Scientist: The target is elicitor-responsive protein 3 from indica rice. Its site spans a face of beta strands and the neighbouring helix and loops, and the binder is an antibody Fv.

The target sequence is MVQGTLEVLLVGAKGLENTDYLCNMDPYAVLKCRSQEQKSSVASGKGSDPEWNETFMFSVTHNATELIIKLMDSDSGTDDDFVGEATISLEAIYTEGSIPPTVYNVVKEEEYRGEIKVGLTFTPEDDRDRGLSEEDIGGWKQSS

The starting binder is VH: EVTLKESGPALVKPTQTLTLTCTFSGFSLSTGGFNAGWIRQPPGKALEWLANINLKGKTYYNPSLKNRLTISKDTSKNQVVLTMTNMDPVDTATYYCARLAHFGFAVWGQGTMVTVSS VL: DIQMTQSPSSLSASVGDRVTITCLASEDIYNVLAWYQQKPGKAPKLLIYAASKLESGVPSRFSGSGSGTDYTLTISSLQPEDFATYYCQQMVVPPWTFGGGTKVEIK

The predicted pose of the binder on its target:
């Protein structure tokens, strides 16, 4: 089982649409990888074309097969609206190690809602867990 | 600790083919996310990226040199190999192997100086 | 190809000085920029990746900033071990080009 750190560079998005509302958008992203979740800052003043240039770190194993990025519209006085999401397969990053910023479709209910640009890098963890660490050696180290 | 070590000839004659080997220690070329390559530096000059190879054996070449370069790997020997044909005195440089991580080259070998002259 | 223009080509500074090195890309590189330190006779060492993230073990006096085409490496209080040549590199599209380098020398 490969374990390591997935780093996500969230560059920005373009052409975000929220057809249910008339106001300017204040978008932010919620990034999910298995049970881990992280949020971007709110991009104010750019409307449908937010820029973040933010990096997020996730501890992952080979079982992590996708990164889900949900785009939300922050709204004072009401609950935040779901704009759409992008699903990024992680198989390619385990092969490449580093994928430069690439465009992914943002979709809500099978309808296009814009696009995001995301870069990925994966750094495998050292073999520090091979044969259990020396701090855990008690009975194990002495017997083997 | 991951370490990389370059090996190959220190002196090559013009028109000959250079073969350099990078041996990895503490890191298997079968590791998920593996991607590594070669960078060179002529004396007193800037660094120049040459080539990379990924986990599945896909290769990437500097287009200005692509017809002269071949990169391969031998997973059983834990080695990455660079071959550069038709060497010329302008190719005199220190050649580094390096491992790609963090949108950059995170681990470097010590480098090997290759001089191309009669 | 993306050209990386680094300035200054050299600078002289004293221990304790604040040092700023700039790197200009010929087109947007989306913060996919690395900074390296190289001492004479040694391999480069990665300092900063993704324009602003410190590599493990790098002292906090090093910082990176910028976006778009304009990027900056800052050393907040120069130390004796920081006298070296510094390179930037874009990693967004092959060929992954380096800047020309900035030599930081003792004043």
């Amino acid at each position: 089982m490969v374990q390591g750190t997935l780093e996500v560079l969230l560059v920005g998005a373009k052409g975000l649409e929220n057809t249910d509302y008339l106001c300017n958008m204040d978008p932010y992203a919620v990034l999910k990888c298995r049970s881990q979740e992280q949020k971007s800052s709110v991009a104010s003043g750019k409307g449908s074309d937010p820029e973040w240039n933010e990096t997020f770190m996730f501890s992952v194993t080979h079982n992590a097969t996708e990164l889900i990025i949900k785009l939300m519209d922050s709204d004072s006085g009401t609950d935040d609206d779901f704009v759409g999401e992008a699903t990024i397969s992680l198989e390619a990053i385990y092969t490449e190690g580093s994928i430069p910023p690439t465009v992914y479709n943002v979709v809500k209910e099978e309808e296009y809602r814009g696009e995001i640009k995301v870069g990925l890098t994966f750094t495998p963890e050292d073999d520090r867990d091979r044969g259990l660490s020396e701090e855990d050696i008690g009975g194990w180290k002495q017997s083997s | 600790e991951v370490t990389l070590k370059e090996s190959g000839p220190a002196l090559v004659k013009p028109t000959q083919t250079l073969t350099l080997t990078c041996t990895f220690s503490g890191f298997s070329l079968s590791t998920g996310g593996f991607n590594a390559g070669w960078i060179r530096q002529p004396p007193g000059k800037a660094l120049e990226w040459l080539a990379n190879i990924n986990l599945k054996g896909k290769t990437y070449y500097n287009p200005s040199l692509k017809n002269r370069l071949t990169i391969s790997k031998d997973t059983s020997k834990n080695q990455v190999v660079l071959t550069m044909t038709n060497m010329d005195p302008v190719d005199t440089a220190t050649y580094y192997c390096a491992r790609l991580a963090h949108f950059g080259f995170a681990v470097w070998g010590q480098g090997t100086m290759v001089t191309v002259s009669s | 190809d993306i050209q990386m223009t680094q300035s200054p080509s050299s600078l002289s500074a004293s221990v304790g000085d604040r040092v700023t090195i700039t790197c200009l890309a010929s087109e947007d590189i989306y913060n996919v920029l690395a900074w390296y330190q190289q001492k004479p006779g040694k391999a480069p060492k990665l300092l900063i990746y993704a324009a602003s993230k410190l590599e493990s073990g790098v002292p906090s006096r090093f910082s990176g900033s910028g976006s778009g085409t304009d990027y900056t490496l800052t050393i907040s209080s120069l130390q004796p071990e920081d006298f070296a040549t510094y390179y930037c590199q874009q990693m967004v599209v092959p060929p992954w080009t380096f800047g020309g380098g900035t030599k930081v020398e003792i004043k």

Colleague: Every structure and binding outcome here is computed, not measured. Numbering is sequential along each chain. H: and L: mark the binder's heavy and light chains, and unprefixed residues are the target's. Each step mutates the reference, our best design so far, and is compared with it.

Scientist: Does H:F103→V/L:N31→S impair binding?

Colleague: Yes, predicted binding is severely impaired. H:F103 in CDR-H3 lies against L9, G119, L120 and T121 on the strands, while L:N31 in CDR-L1 meets N53. The variant has no reliable placement, so its contacts are unknown. Both side chains shrink, which may cost packing, but neither can be blamed alone.

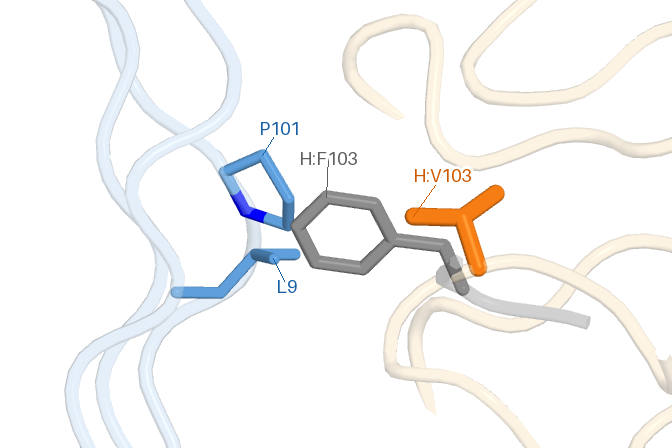
H:F103→V near L9 and P101, with the old side chain gray, the new one orange and target residues blue. Here and below, any dashes link polar atoms that lie close in one sampled model; the text goes by what most predictions agree on, which may be fewer bonds.

Scientist: Is L:V32→I affinity-enhancing, affinity-reducing or neutral?

Colleague: Strongly affinity-reducing, by prediction. L:V32 in CDR-L1 rests on the loop residue P101, and with isoleucine no convincing complex emerges. The mutation adds only a methylene, which suggests there is little spare room.

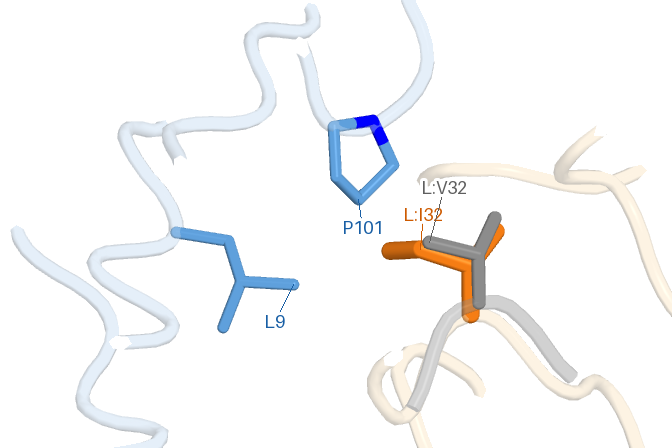
L:V32→I beside L9 and P101.

Scientist: If H:K56→T were built, would it beat the reference?

Colleague: Probably not; it is expected to fall far short. H:K56 in CDR-H2 leans on T95 in the helix, whereas the variant's position is uncertain. A short, branched threonine may be unable to replace lysine's long aliphatic stem.

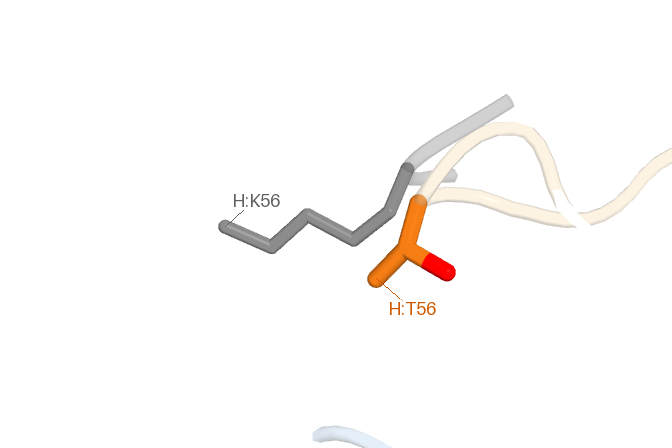
H:K56→T, with no target residue near enough to draw.

Scientist: Would H:L55→T/H:F103→Y be a step backward?

Colleague: Yes, modelled binding worsens sharply. H:L55 in CDR-H2 touches T95, and their backbones share a hydrogen bond. Threonine makes that position more polar, and tyrosine adds a hydroxyl to the ring against L9. Either could disturb a nonpolar contact, but there is no trustworthy pose to check.

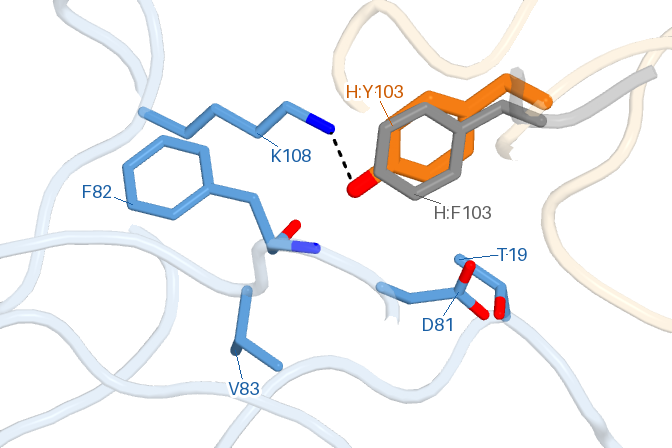
H:F103→Y with T19, D81, F82, V83 and K108.

Scientist: Any binding benefit from H:F27→L?

Colleague: None. It is a large predicted liability. The ring of H:F27 in CDR-H1 sits against P124, and the leucine variant cannot be placed with confidence. Aromatic rings often pair well with proline, though that alone may not explain so large a loss.

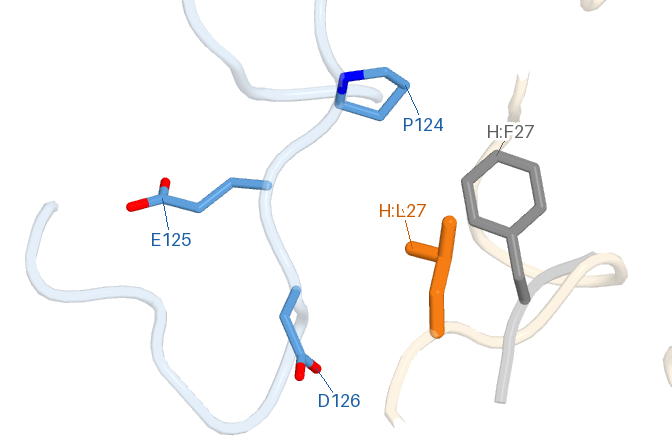
H:F27→L near P124, E125 and D126.

Scientist: Does H:F34→V/H:H102→Y impair binding?

Colleague: Yes, badly, in the prediction. H:F34 in CDR-H1 only grazes Y94, T95 and E96. H:H102 in CDR-H3 hydrogen-bonds to T123 and, through its backbone, to T121. The new contacts are unresolved. Tyrosine might not fit histidine's bonding geometry, or valine might leave CDR-H1 less well supported.

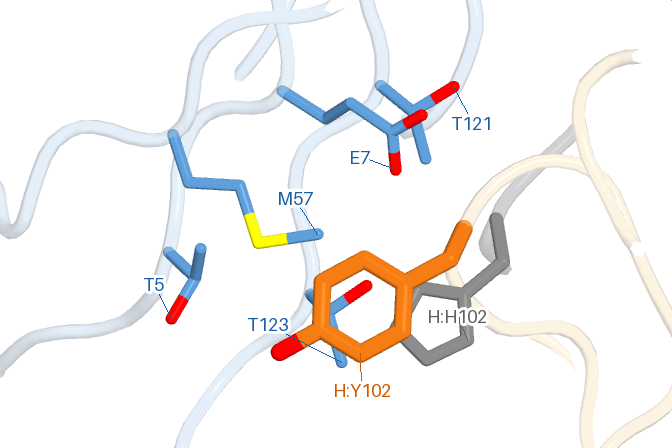
H:H102→Y among T5, E7, M57, T121 and T123.

Scientist: How would you classify H:G32→P/L:V92→D?

Colleague: As strongly reducing predicted affinity. H:G32 in CDR-H1 brushes V2, Y94, F122 and P124, and L:V92 in CDR-L3 just reaches P100 and P101. No dependable arrangement is found afterward. Proline restricts the backbone and aspartate brings charge toward nonpolar rings, but this step cannot separate their effects.

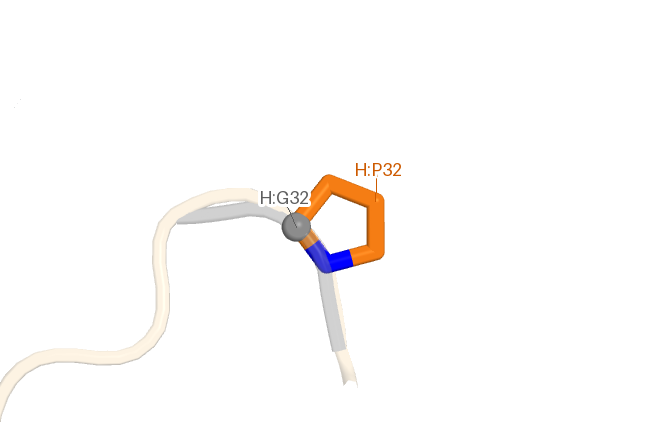
H:G32→P, with no target residue within drawing range.

Scientist: Assuming L:V92→Y were built, would it beat the reference?

Colleague: Most likely, yes; predicted binding improves. Where valine only skims P100 and P101, tyrosine settles against P101. Its longer reach and flat ring plausibly suit the proline surface. This variant replaces the starting design as the reference.

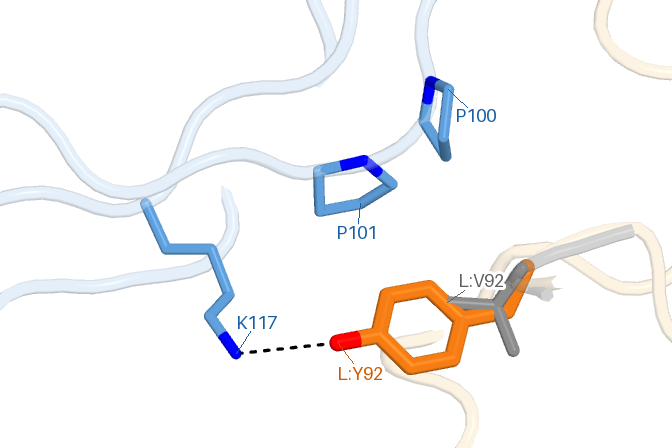
L:V92→Y with P100, P101 and K117.

Scientist: Would L:Y92→D be a step backward?

Colleague: Yes, computed binding worsens greatly. The ring that meets P101 is gone, and the binder has no clear placement. Of the residues tried here, the aromatic one leads, suggesting that this proline patch prefers a broad surface to a small charged group.

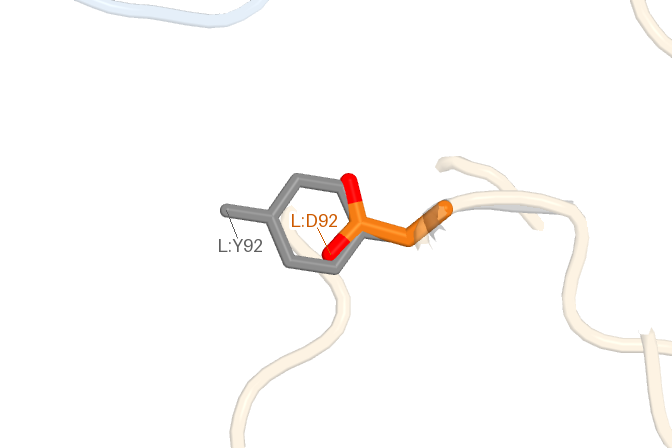
L:Y92→D, with no target residue close enough to show.

Scientist: Any benefit from L:A50→N?

Colleague: None; the prediction makes it a serious liability. L:A50 in CDR-L2 has no persistent target contact, and the variant's pose is unreliable, so contacts do not explain this. The position may simply need to stay small.

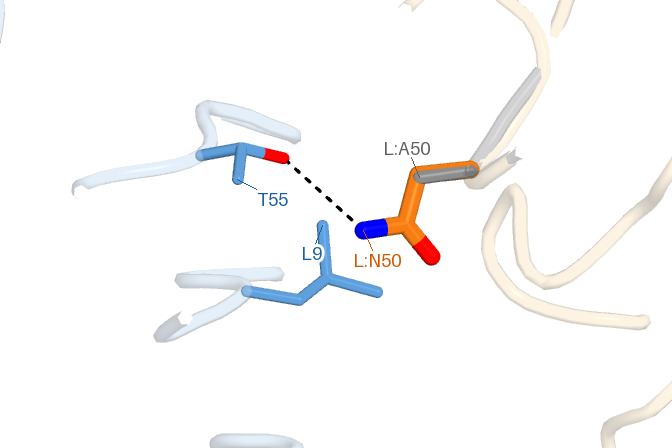
L:A50→N near L9 and T55.

Scientist: Does L:Y49→K impair binding?

Colleague: Yes, a steep loss is predicted. The framework residue L:Y49 both lies against E7 and hydrogen-bonds to it. Lysine might look a natural partner for glutamate, yet no credible complex results. Opposite charge apparently cannot replace a well-placed ring and hydroxyl.

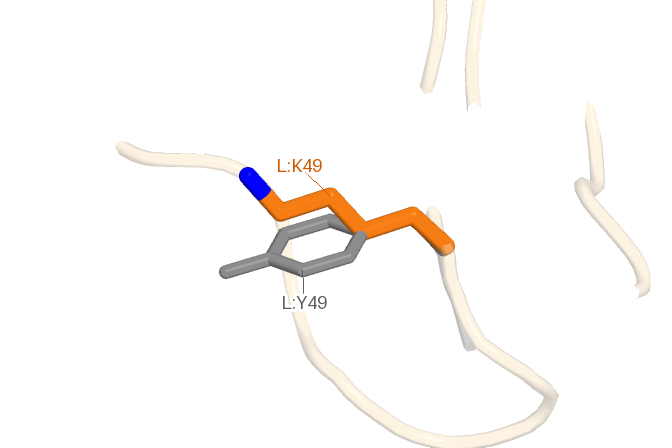
L:Y49→K, with no target residue near enough to include.

Scientist: Is H:A101→H enhancing, reducing or neutral?

Colleague: It greatly reduces modelled affinity. H:A101 in CDR-H3 makes glancing contact with T121 and T123, while histidine's contacts cannot be assigned. A bulky ring could crowd the strand that the neighbouring H:H102 and H:F103 engage.

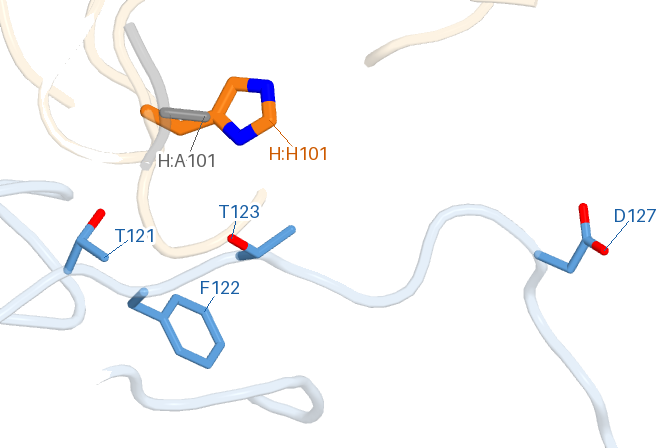
H:A101→H with T121, F122, T123 and D127.

Scientist: Would H:R99→Y, if built, outdo the reference?

Colleague: Probably not; it is predicted to trail far behind. H:R99, at the base of CDR-H3, scarcely reaches P124, and the variant has no well-defined pose. That faint contact does not account for the loss. Arginine may help shape the loop.

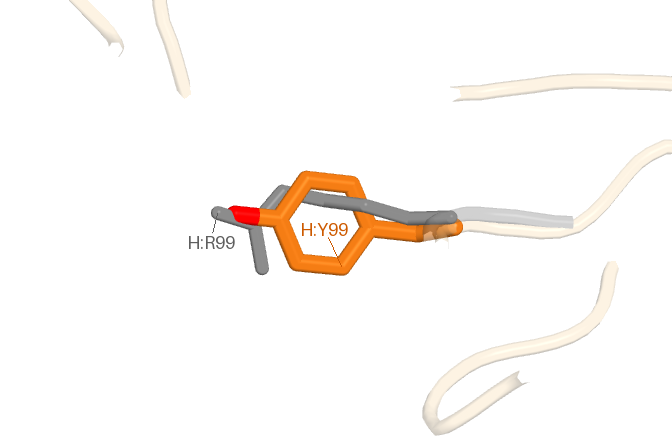
H:R99→Y, with no target residue close enough to draw.

Scientist: Would H:K56→R set the binder back?

Colleague: Yes, expected binding drops sharply. Arginine keeps the charge, but lysine's contact with T95 gives way to an uncertain placement. Since threonine also fares poorly, lysine's slender, flexible shape may be what matters.

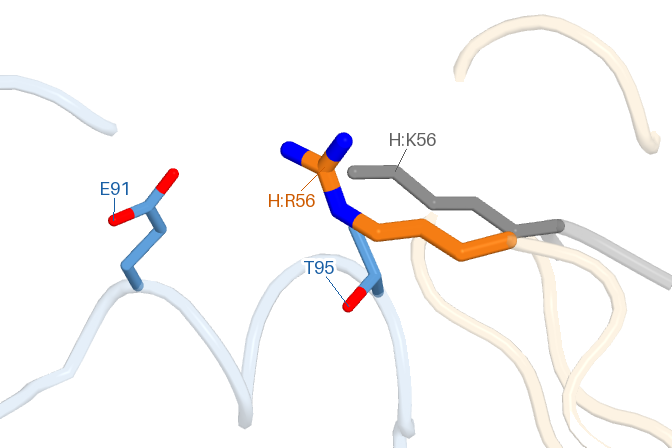
H:K56→R beside E91 and T95.

Scientist: Any binding benefit from H:A106→G/L:K53→N?

Colleague: Yes, a predicted benefit, and both mutations join the reference. L:K53 in CDR-L2 rests on T55 and hydrogen-bonds to it, and asparagine keeps a hydrogen bond with a shorter, neutral side chain. Neither H:A106 nor its replacement holds a lasting target contact, so glycine may act through the conformation of CDR-H3. The contacts do not reveal which mutation helps.

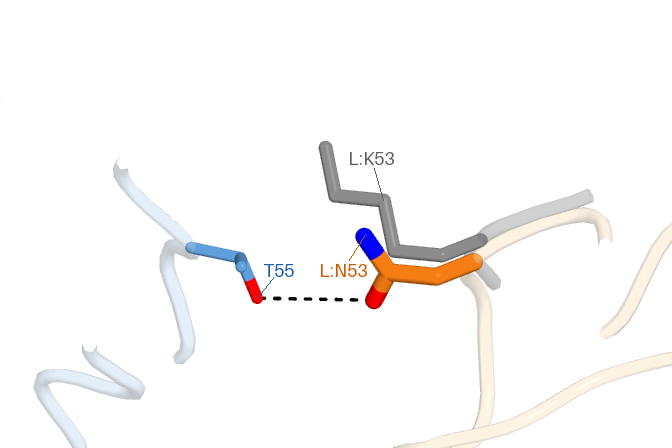
L:K53→N next to T55.

Scientist: Does H:L100→I impair binding?

Colleague: Yes, predicted binding is impaired. H:L100 in CDR-H3 sits against S98, whereas isoleucine only grazes T123 and the binder shifts. H:F27 picks up E125 and D126, and H:F34 meets P124. However, H:T31 leaves P124, and the backbone hydrogen bonds from H:G33 to Y94 and H:H102 to T121 disappear. Branching nearer the backbone seems to upset an alignment worth more than the added packing.

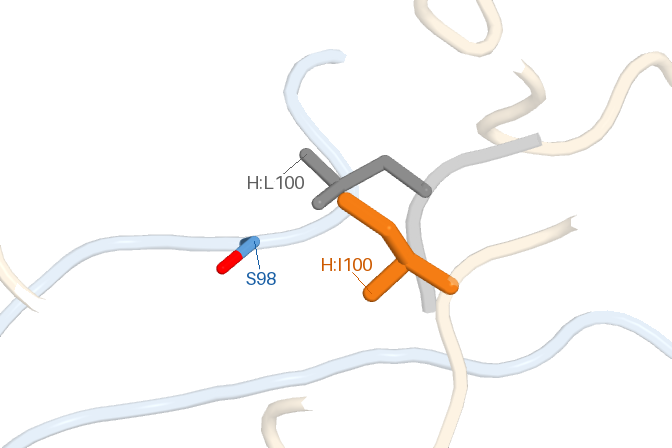
H:L100→I beside S98.

Scientist: How would you classify H:G32→P on its own?

Colleague: Affinity-enhancing, by prediction, so it enters the reference. Glycine's faint contacts give way to a proline ring nestled against V2 and H62, which may also steady CDR-H1. This points to aspartate as the likely problem in the earlier pairing with L:V92→D, although the background has changed too.

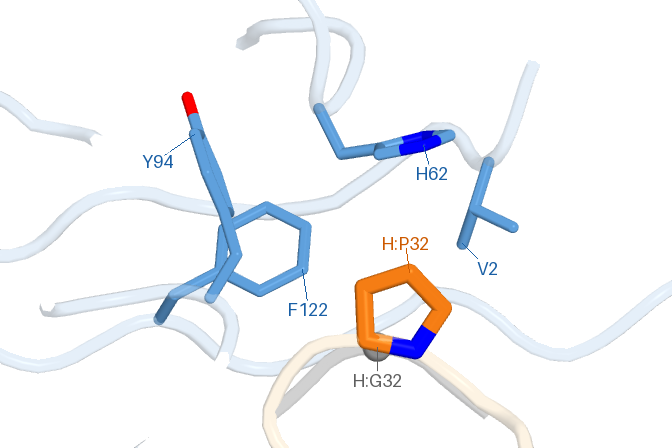
H:G32→P among V2, H62, Y94 and F122.

Scientist: Assuming H:Y60→H were built, would it beat the reference?

Colleague: Probably not; they are predicted to be about even. H:Y60 in CDR-H2 hydrogen-bonds to E96, while histidine makes no consistent contact. Elsewhere, H:T31 gains packing with V2, H:P32 meets Y94, and L:Y49 hydrogen-bonds to S143. These may compensate, or the original bond may contribute little. The reference keeps tyrosine.

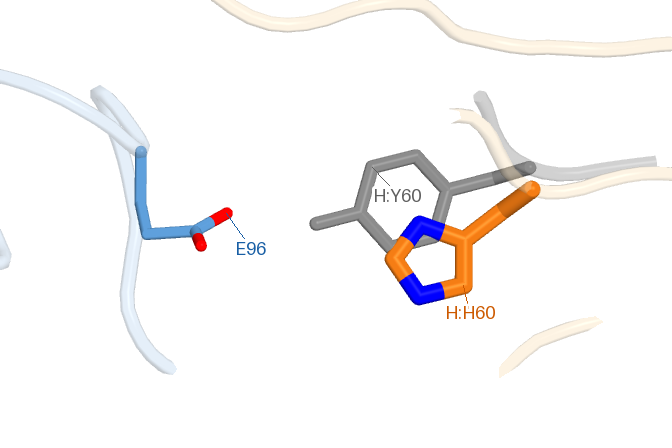
H:Y60→H near E96.

Scientist: Would H:F27→I be a step backward?

Colleague: No, in predicted binding it is more like standing still. Isoleucine only brushes P124 and R128, but the H:G26 backbone gains a hydrogen bond to R128, and H:N54 gains packing with E96. A ring therefore appears dispensable in this background. The contacts do not explain why leucine fares so much worse in the starting design. The reference keeps phenylalanine.

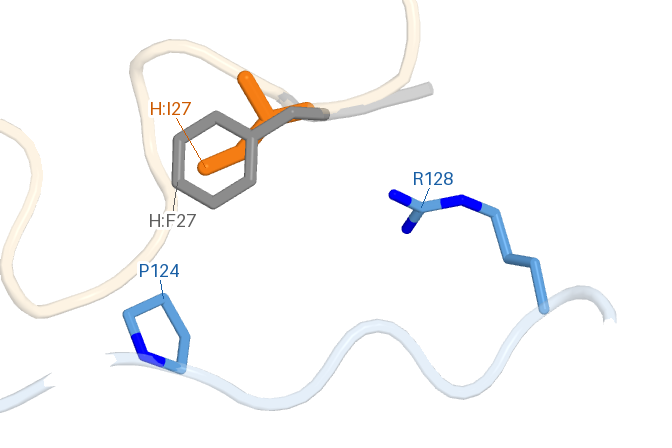
H:F27→I with P124 and R128.

Scientist: Which design ranks best overall?

Colleague: The one carrying H:G32→P/H:A106→G/L:K53→N/L:V92→Y. Its predicted binding is far better than the starting design's, and its interface is modelled with confidence.

Its sequence is VH: EVTLKESGPALVKPTQTLTLTCTFSGFSLSTPGFNAGWIRQPPGKALEWLANINLKGKTYYNPSLKNRLTISKDTSKNQVVLTMTNMDPVDTATYYCARLAHFGFGVWGQGTMVTVSS VL: DIQMTQSPSSLSASVGDRVTITCLASEDIYNVLAWYQQKPGKAPKLLIYAASNLESGVPSRFSGSGSGTDYTLTISSLQPEDFATYYCQQMYVPPWTFGGGTKVEIK

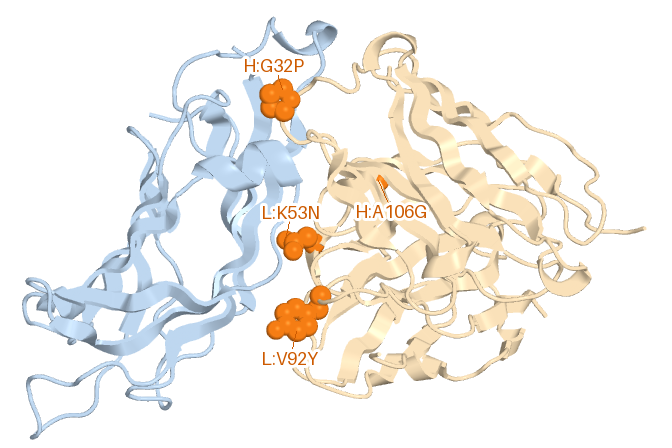
The whole final complex, with the target pale blue, the binder pale orange and side chains that differ from the start as orange spheres.

Scientist: What does this target want from a binder?

Colleague: On the strands, the predictions favor a nonpolar ring at H:F103 against L9 and G119 through T121, flanked by hydrogen-bonding side chains. In the best design, L:Y49 and H:H102 both bond to E7, and L:N53 bonds to T55. On the loops, they favor closely fitted packing: aromatic L:Y92 against P100 and P101, compact L:V32 against P101, H:L100 against S98, and rigid H:P32 against V2 and H62.

At the helix, the modelled hold comes from the backbone bonds of H:G33 and H:L55, the long H:K56 against T95, and the amides of H:N35 and H:N54 at E96. H:Y60 tolerates histidine and H:F27 tolerates isoleucine, with no clear gain.

The predictions argue against aspartate in place of L:Y92, extra bulk at L:V32, L:A50 or H:A101, lysine for L:Y49 and tyrosine for H:R99. They also favor caution with similar-looking swaps, such as arginine for H:K56, isoleucine for H:L100 or leucine for H:F27, because matching charge or hydrophobicity does not ensure a matching shape.